# Shaping a minibinder against SpaK

The target is the subtilin biosynthesis sensor protein SpaK, from Eubacteriales.

Target sequence: MAFKCVNELDKFMFQDAEVKKMELNPGLMTMVLLGVAAKHNNPSNDTLTDRYLDDTELRFKSPVITRFLLEGAKYYDANNVLQREVPDQDIPEEQFKEIFRKIQEDGKVFVVTPKPAKNGGACCCEIAVDVEEDTYWIEVEFEKAVVEWEHFLNKVQA

Starting binder sequence: PSEEERKRMIKEGLELIEEVVKDFKKVVARYRREIKDKEKREKKIKGAIRRGLKYLEYLIRINGKEKLRKNVPGLFDYLEEKLEKVAKN

Modelled complex:
Amino acid sequence: MAFKCVNELDKFMFQDAEVKKMELNPGLMTMVLLGVAAKHNNPSNDTLTDRYLDDTELRFKSPVITRFLLEGAKYYDANNVLQREVPDQDIPEEQFKEIFRKIQEDGKVFVVTPKPAKNGGACCCEIAVDVEEDTYWIEVEFEKAVVEWEHFLNKVQA
Amino acid sequence: PSEEERKRMIKEGLELIEEVVKDFKKVVARYRREIKDKEKREKKIKGAIRRGLKYLEYLIRINGKEKLRKNVPGLFDYLEEKLEKVAKN
Repeated sequence: MAFKCVNELDKFMFQDAEVKKMELNPGLMTMVLLGVAAKHNNPSNDTLTDRYLDDTELRFKSPVITRFLLEGAKYYDANNVLQREVPDQDIPEEQFKEIFRKIQEDGKVFVVTPKPAKNGGACCCEIAVDVEEDTYWIEVEFEKAVVEWEHFLNKVQA
Repeated sequence: PSEEERKRMIKEGLELIEEVVKDFKKVVARYRREIKDKEKREKKIKGAIRRGLKYLEYLIRINGKEKLRKNVPGLFDYLEEKLEKVAKN
């Protein structure tokens, strides 16, 4: 059957995974990713090596998006001195579904990082996804995060 | 700036670089396996180098080590050189 991990996001390698699905529904935020690996210290990984996974489903239960922004830019001169900065831009809520659609079509994960809970109870995660030249940052609070896949694949080669 | 503080900052920077290089090696190995077109693969690998530099900046920020950019000059250049070397192997 499938393998399943609950609240162990730090036991996976998400960087550079391709996004195949990115949905926000009442009570559930879902991502489907290609190219995720389980670390060798992942409790579900008894192979002693870091291993790629097949299609990996990441589900956030009872999600609340607390921040959603388009990353700005910093411009340095030849002497490595900051000359100009474009600030991050908040994404208005009416645009969430359109941006999720863009991410689903061409998104590549930059980071998925668990963060300390801001208000003492809810789990929190920071997600960054690249779409072409843009990087979108999402902070989400949730009751639990579930990672699910069917098969371990090739060992991660260094 | 004390000599001991400098040595500690260099060690911290190299530890972050090691994490970036480890992840980059996985990405390069994946691209070599999955992308058969040499020109497309090399373009993807160049993009991955730029993302690796961005990843170092992210690691510096989330670990509260912003002093590294100022006090360990060449840290980013060193990483770029290491990533380029990995990409050639």

None of these binders has been made or assayed, so all structures and outcomes are computed predictions.

## Helix 2 and the target's strands

Does changing the binder's R to V at position 51, along with Y to R at position 58, compromise binding relative to the starting design?

Yes, predicted binding suffers severely. On helix 2, the binder's R51 forms salt bridges with target D16 and D130. Its Y58 lies against target F110, V111 and W137 and hydrogen-bonds to T113 and E126. The variant cannot be placed reliably, so its contacts are unknown, and either mutation could be responsible.

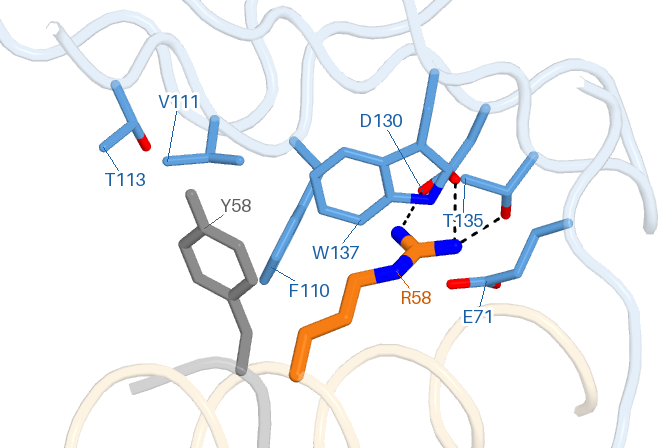
Y to R at binder position 58, with the old side chain gray, the new one orange and target residues, including F110, V111 and W137, blue. Each close-up shows one of several predicted models, with close polar atoms joined by dashes; only those that persist from model to model count as bonds in the text.

How does K to F at position 54 affect this binder?

It probably underperforms the starting design by a wide margin. The binder's K54 rests on target F110, pairs with E71 and D130, and hydrogen-bonds to T135. With phenylalanine, no dependable binding arrangement emerges. A ring can offer nonpolar contact but no charge or hydrogen bond, which suggests that lysine's charged tip matters here.

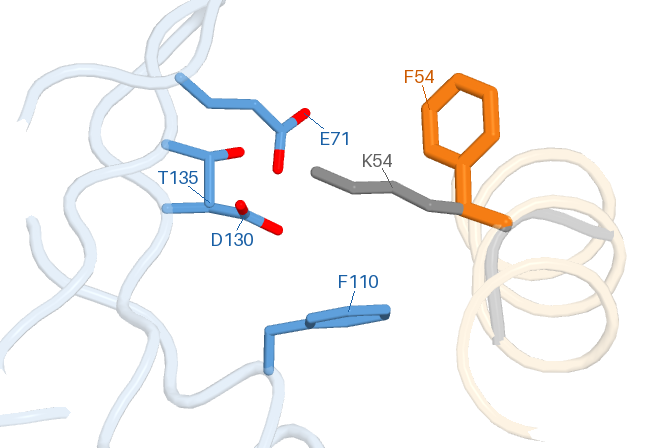
K to F at binder position 54, overlaid on the earlier pose beside target E71, F110, D130 and T135.

Is there any binding penalty from Y to E at position 55?

Yes, a heavy one is predicted. The binder's Y55 covers target F110 and V111, whereas the glutamate variant has no trustworthy placement. Replacing a broad ring with a negative charge probably suits this hydrophobic patch poorly.

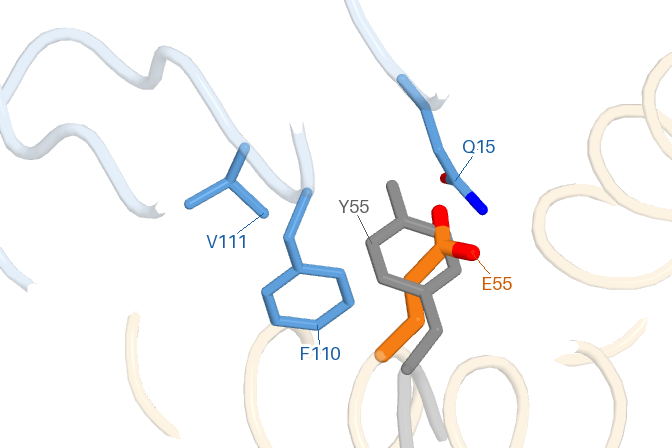
Y to E at binder position 55, with target Q15, F110 and V111.

Does binding rise after R to F at position 33 and Y to D at position 58?

No, computed binding falls steeply. The binder's R33, on helix 1, only grazes target Y52, N154 and Q157, while its Y58 is well embedded in the interface. Aspartate would remove that ring and bring a negative charge near target E126. This makes position 58 the likelier cause, but the mutations come together and the new contacts are unresolved.

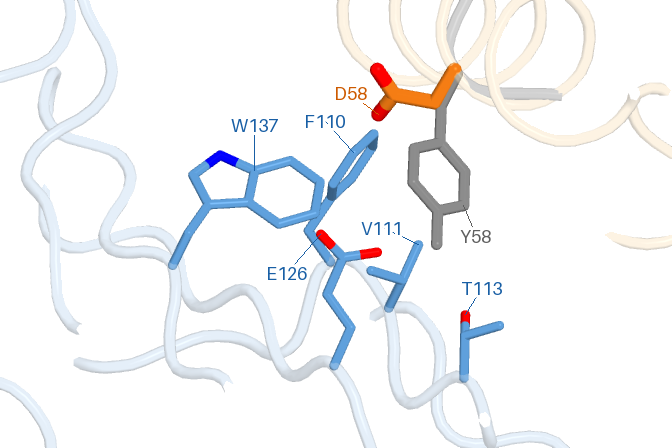
Y to D at binder position 58, overlaid on the earlier pose beside target F110, V111, T113, E126 and W137.

How do R to E at position 51 and R to I at position 61 change affinity for the target?

They probably lower it greatly. Reversing the charge of the binder's R51 would set an acid against its former partners, target D16 and D130. The binder's R61 only brushes target E126 and W137, so it seems to have less to lose. Repulsion is a plausible explanation, though there is no reliable model of this complex to support it.

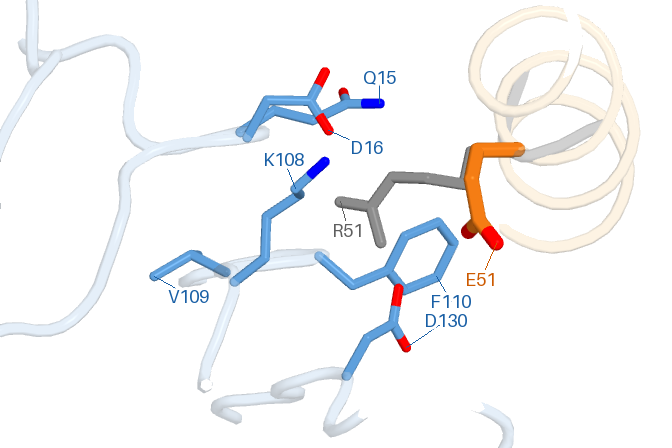
R to E at binder position 51, overlaid on the earlier pose beside target D16, K108, F110 and D130.

Is Y to I at position 55, combined with Y to L at position 58, affinity-enhancing, affinity-reducing or affinity-neutral?

It is predicted to be strongly affinity-reducing. Both binder tyrosines lie on target F110 and V111, and although their replacements are hydrophobic, the variant finds no convincing fit. The patch may need flat rings, or the hydrogen bonds from binder Y58 to target T113 and E126. The starting design remains the current lead.

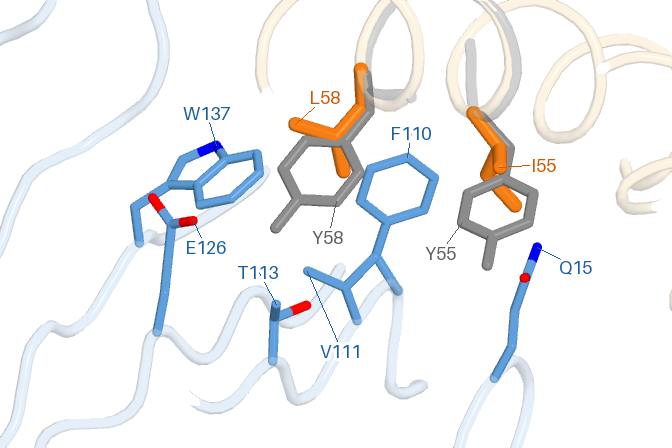
Y to I at binder position 55 and Y to L at position 58, overlaid on the earlier pose beside target F110, V111, T113, E126 and W137.

## Both helices around target Q15 and D16

Do V to I at position 27 and G to N at position 52 compromise binding relative to the current lead?

No, they are a predicted improvement, and the variant becomes the current lead. The binder's V27 contacts target D16, and the larger isoleucine reaches Q15 as well. The binder's G52 has no lasting contact, whereas asparagine hydrogen-bonds to that same Q15. Elsewhere, binder Y31 gains a hydrogen bond to target D16, and binder K44 a salt bridge with target E18. Holding Q15 from both helices may steady the interface, but neither mutation can be credited alone.

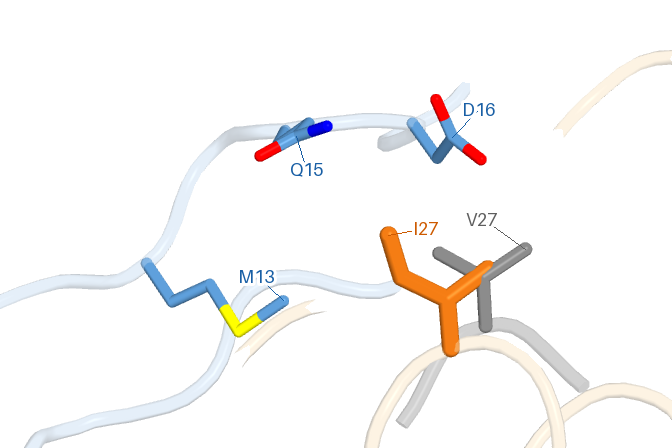
V to I at binder position 27, with target M13, Q15 and D16.

How does a binder with R to E at position 30 and K to R at position 54 compare with the current lead?

It probably binds far less well. At binder position 30, glutamate still touches target Y52 but loses arginine's hydrogen bond to the D16 backbone. At binder position 54, arginine keeps target F110 and T135 while switching its salt bridge from E71 to D130. The link between binder K44 and target E18 also disappears. The charge reversal looks more disruptive, though this round does not separate the two.

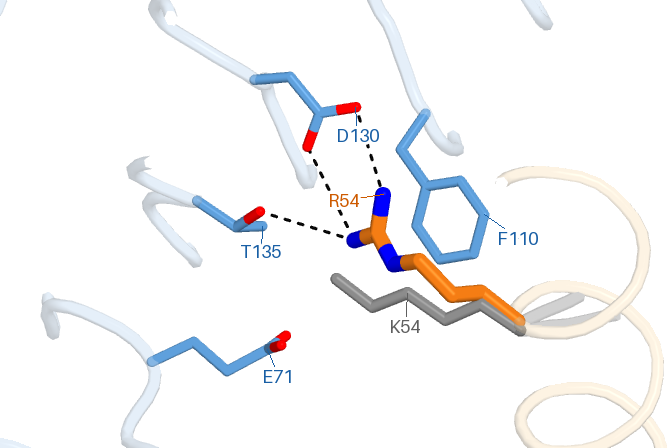
K to R at binder position 54, with target E71, F110, D130 and T135.

## Near the turn between the helices

Does R to L at position 33 carry any binding penalty?

None is predicted; it is a bonus, and L33 joins the current lead. The binder's R33 rests against target N154, while leucine only skims target V156, and binder A29 loses its contact with target Q157. These contacts do not explain the gain. Perhaps this edge simply does better without a long, charged side chain.

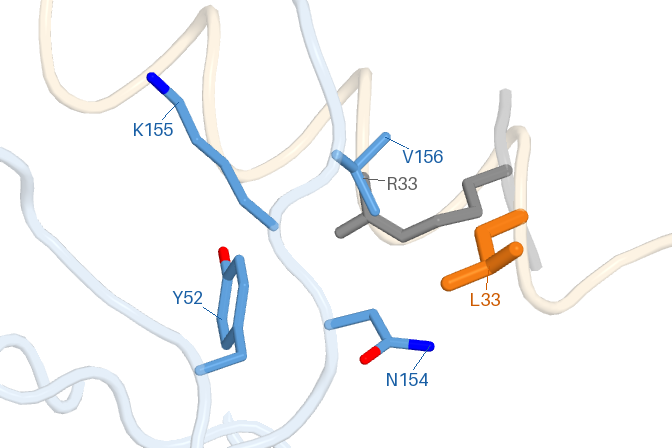
R to L at binder position 33, with target Y52, N154, K155 and V156.

Does binding rise after K to E at position 38?

No, predicted binding stays about flat, and the current lead keeps K38. Neither side chain makes sustained contact with the target, which probably explains why even a charge reversal is tolerated.

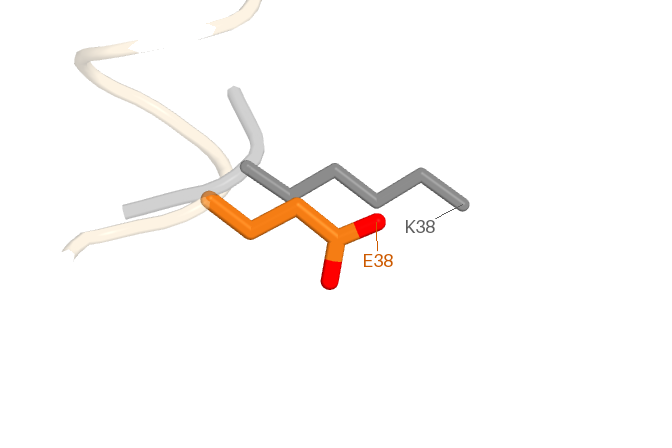
K to E at binder position 38, with no target residue close enough to draw.

## The face of helix 1 and its neighbours on helix 2

What do I to V at position 27 and N to S at position 52 do to affinity?

They probably lower it sharply. The binder's valine keeps target D16 but no longer reaches Q15, and its serine only brushes Q15, where asparagine makes a hydrogen bond. Binder Y31 also loses its hydrogen bond to target D16, and binder Y58 its packing against target E126. Shortening both side chains appears to loosen the interface beyond the mutated sites.

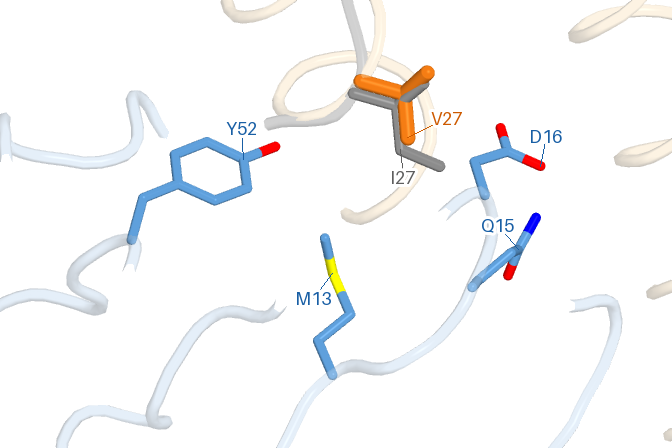
I to V at binder position 27, with target M13, Q15, D16 and Y52.

Do K to N at position 22 and I to M at position 62 together enhance affinity, reduce it or leave it alone?

They are expected to reduce it. The binder loses a faint contact between K22 and target H40, while M62 gains one with target E126, where isoleucine has none. Binder Y58 stops resting against E126. Methionine may disturb the tyrosine's fit, but the lost lysine could matter too.

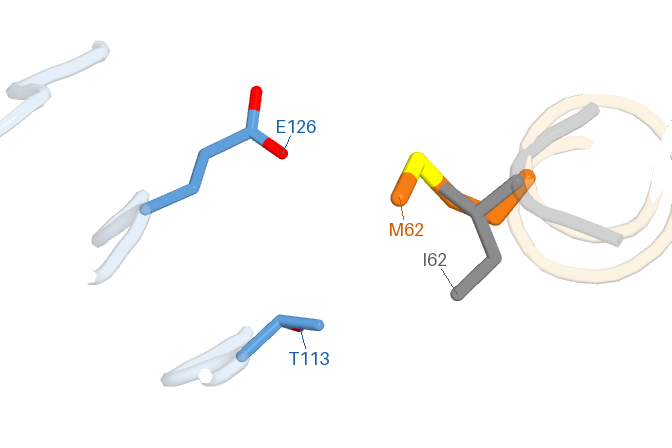
I to M at binder position 62, with target T113 and E126.

Is binding compromised by K to E at position 26 together with I to V at position 27?

Yes, and the predicted loss is large. The binder's K26 lies along target M13, D50 and Y52 and forms a salt bridge with D50. Glutamate retains only the Y52 contacts, plausibly because D50 repels it. Binder V27 gains a backbone hydrogen bond to target Y52 but gives up Q15. Binder Y31 and Y58 lose the same contacts as in the previous round that restores valine, hinting that I27 helps seat both helices.

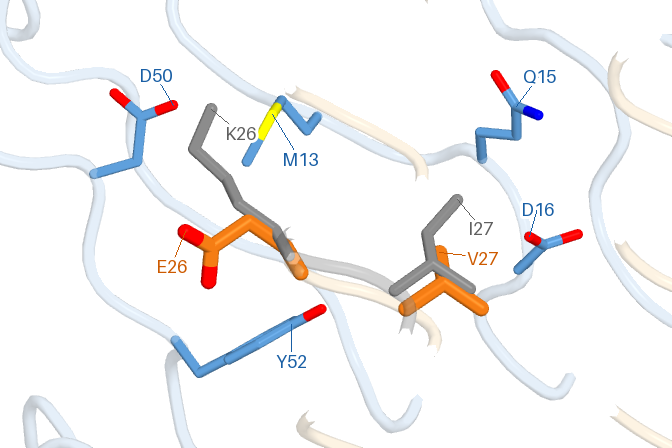
K to E at binder position 26 and I to V at position 27, with target M13, Q15, D16, D50 and Y52.

How does the binder fare with K to I at position 22 and R to K at position 30?

It probably underperforms the current lead. Binder I22 drops the light touch on target H40. Binder K30 keeps target Y52 but loses G35 and the hydrogen bond to the D16 backbone. Nearby, binder K26 loosens its hold on target D50 and Y52, and binder I27 leaves target Q15. New contacts from binder A29 to target Q157 and binder R61 to target E126 apparently do not compensate. Position 30 may need arginine's reach and hydrogen-bonding geometry as well as its charge, although position 22 could share the blame.

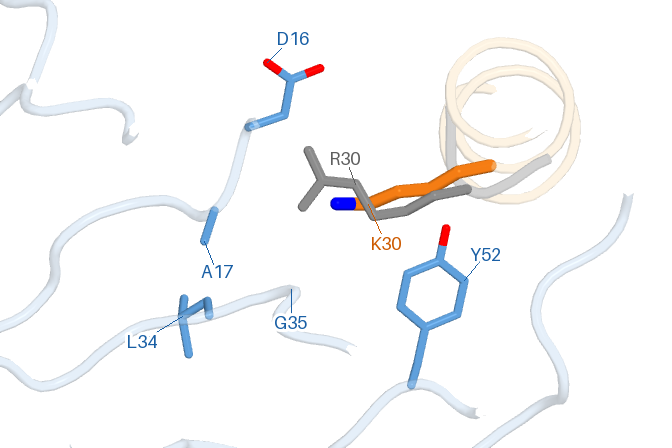
R to K at binder position 30, with target D16, A17, L34, G35 and Y52.

Is there a binding penalty for K to Y at position 26 with L to S at position 33?

No, modelled binding improves, and both mutations enter the current lead. Binder Y26 gives up lysine's contact with target M13 and its salt bridge with D50. It hydrogen-bonds to the D50 backbone instead, lies against D50 and Y52, and keeps the backbone hydrogen bond to Y52. Binder S33 grazes target V156 just as leucine does, and binder Y31 gains packing against target D16. The visible changes point toward the new tyrosine, but serine's share is unknown.

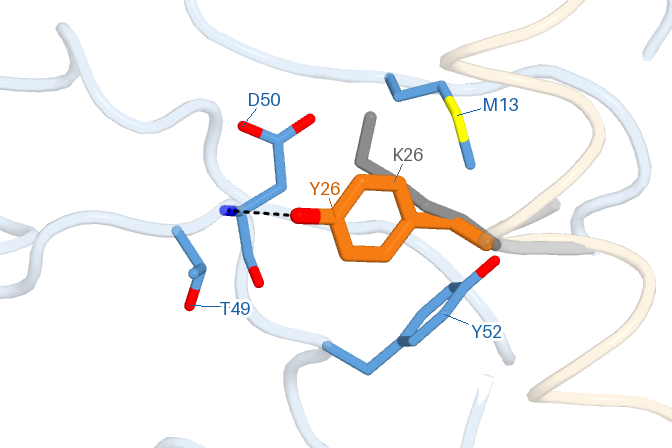
K to Y at binder position 26, with target M13, T49, D50 and Y52.

## Beside target D16, E18 and K108

Does binding rise after Y to H at position 31?

No, it is predicted to fall, so Y31 stays. The binder's tyrosine both leans on target D16 and hydrogen-bonds to it, whereas histidine hardly reaches it. The salt bridge from binder K44 to target E18 is lost too. The shorter side chain probably cannot span the gap that tyrosine's ring and hydroxyl cover.

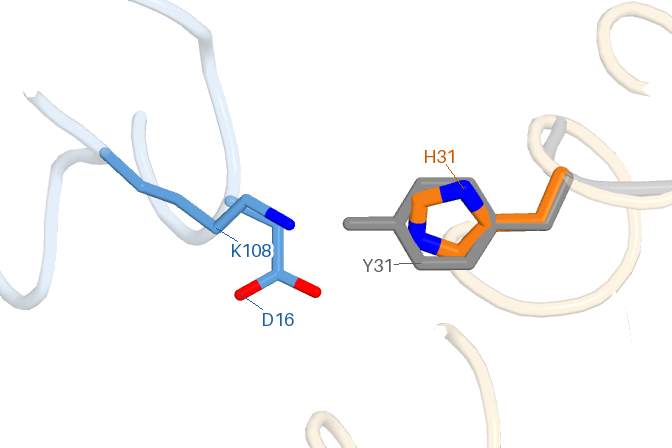
Y to H at binder position 31, with target D16 and K108.

How does K to R at position 44 change affinity for the target?

It probably leaves it about unchanged, and the current lead keeps K44. Either binder residue pairs with target E18 while sitting near the like charge of target K108, so the two seem interchangeable. An added salt bridge between binder K22 and target D50 brings no clear benefit.

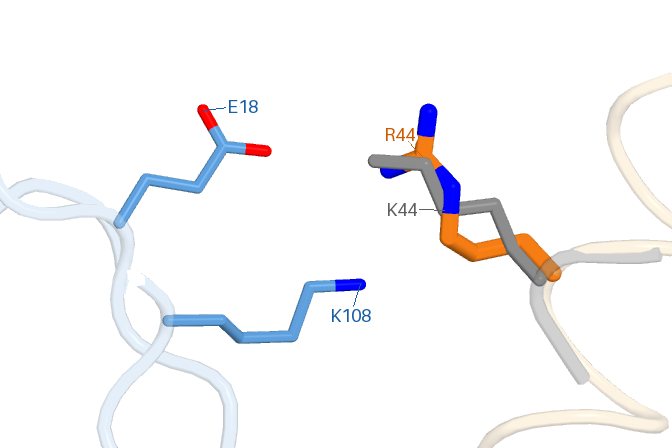
K to R at binder position 44, with target E18 and K108.

## The whole interface

The best design carries K to Y at position 26, V to I at position 27, R to S at position 33 (by way of leucine) and G to N at position 52. It is predicted to bind far better than the starting design, and its interface is modelled with confidence.

Final binder sequence: PSEEERKRMIKEGLELIEEVVKDFKYIVARYRSEIKDKEKREKKIKGAIRRNLKYLEYLIRINGKEKLRKNVPGLFDYLEEKLEKVAKN

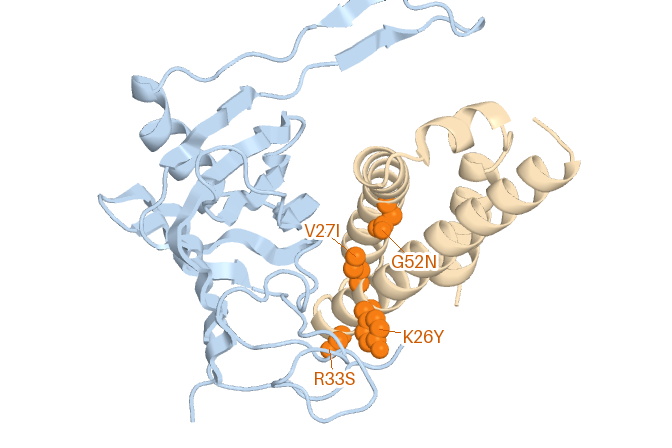
The final complex, with the target pale blue, the binder pale orange and the side chains that differ from the start as orange spheres.

On helix 2, the predictions favor tyrosines at binder positions 55 and 58 over target F110 and V111, with Y58 also hydrogen-bonding to target T113 and E126. Around them, they favor positive side chains facing acids: binder R51 at target D16, binder K54 at target E71, and lysine or arginine at binder position 44 near target E18.

They also favor binder I27 and N52 as a pair around target Q15. On helix 1, long hydrogen-bonding side chains do best, with binder Y26 reaching the backbone of target D50, and binder R30 and Y31 engaging target D16. At the edge, binder position 33 accepts leucine or serine, and position 38 tolerates either charge.

The predictions argue against removing the helix 2 tyrosines, putting a nonpolar ring at position 54, or shortening the side chains that reach target Q15 and D16. Every variant with an acid at binder position 26, 30, 51, 55 or 58 is predicted to bind far worse, although only position 55 is examined in isolation.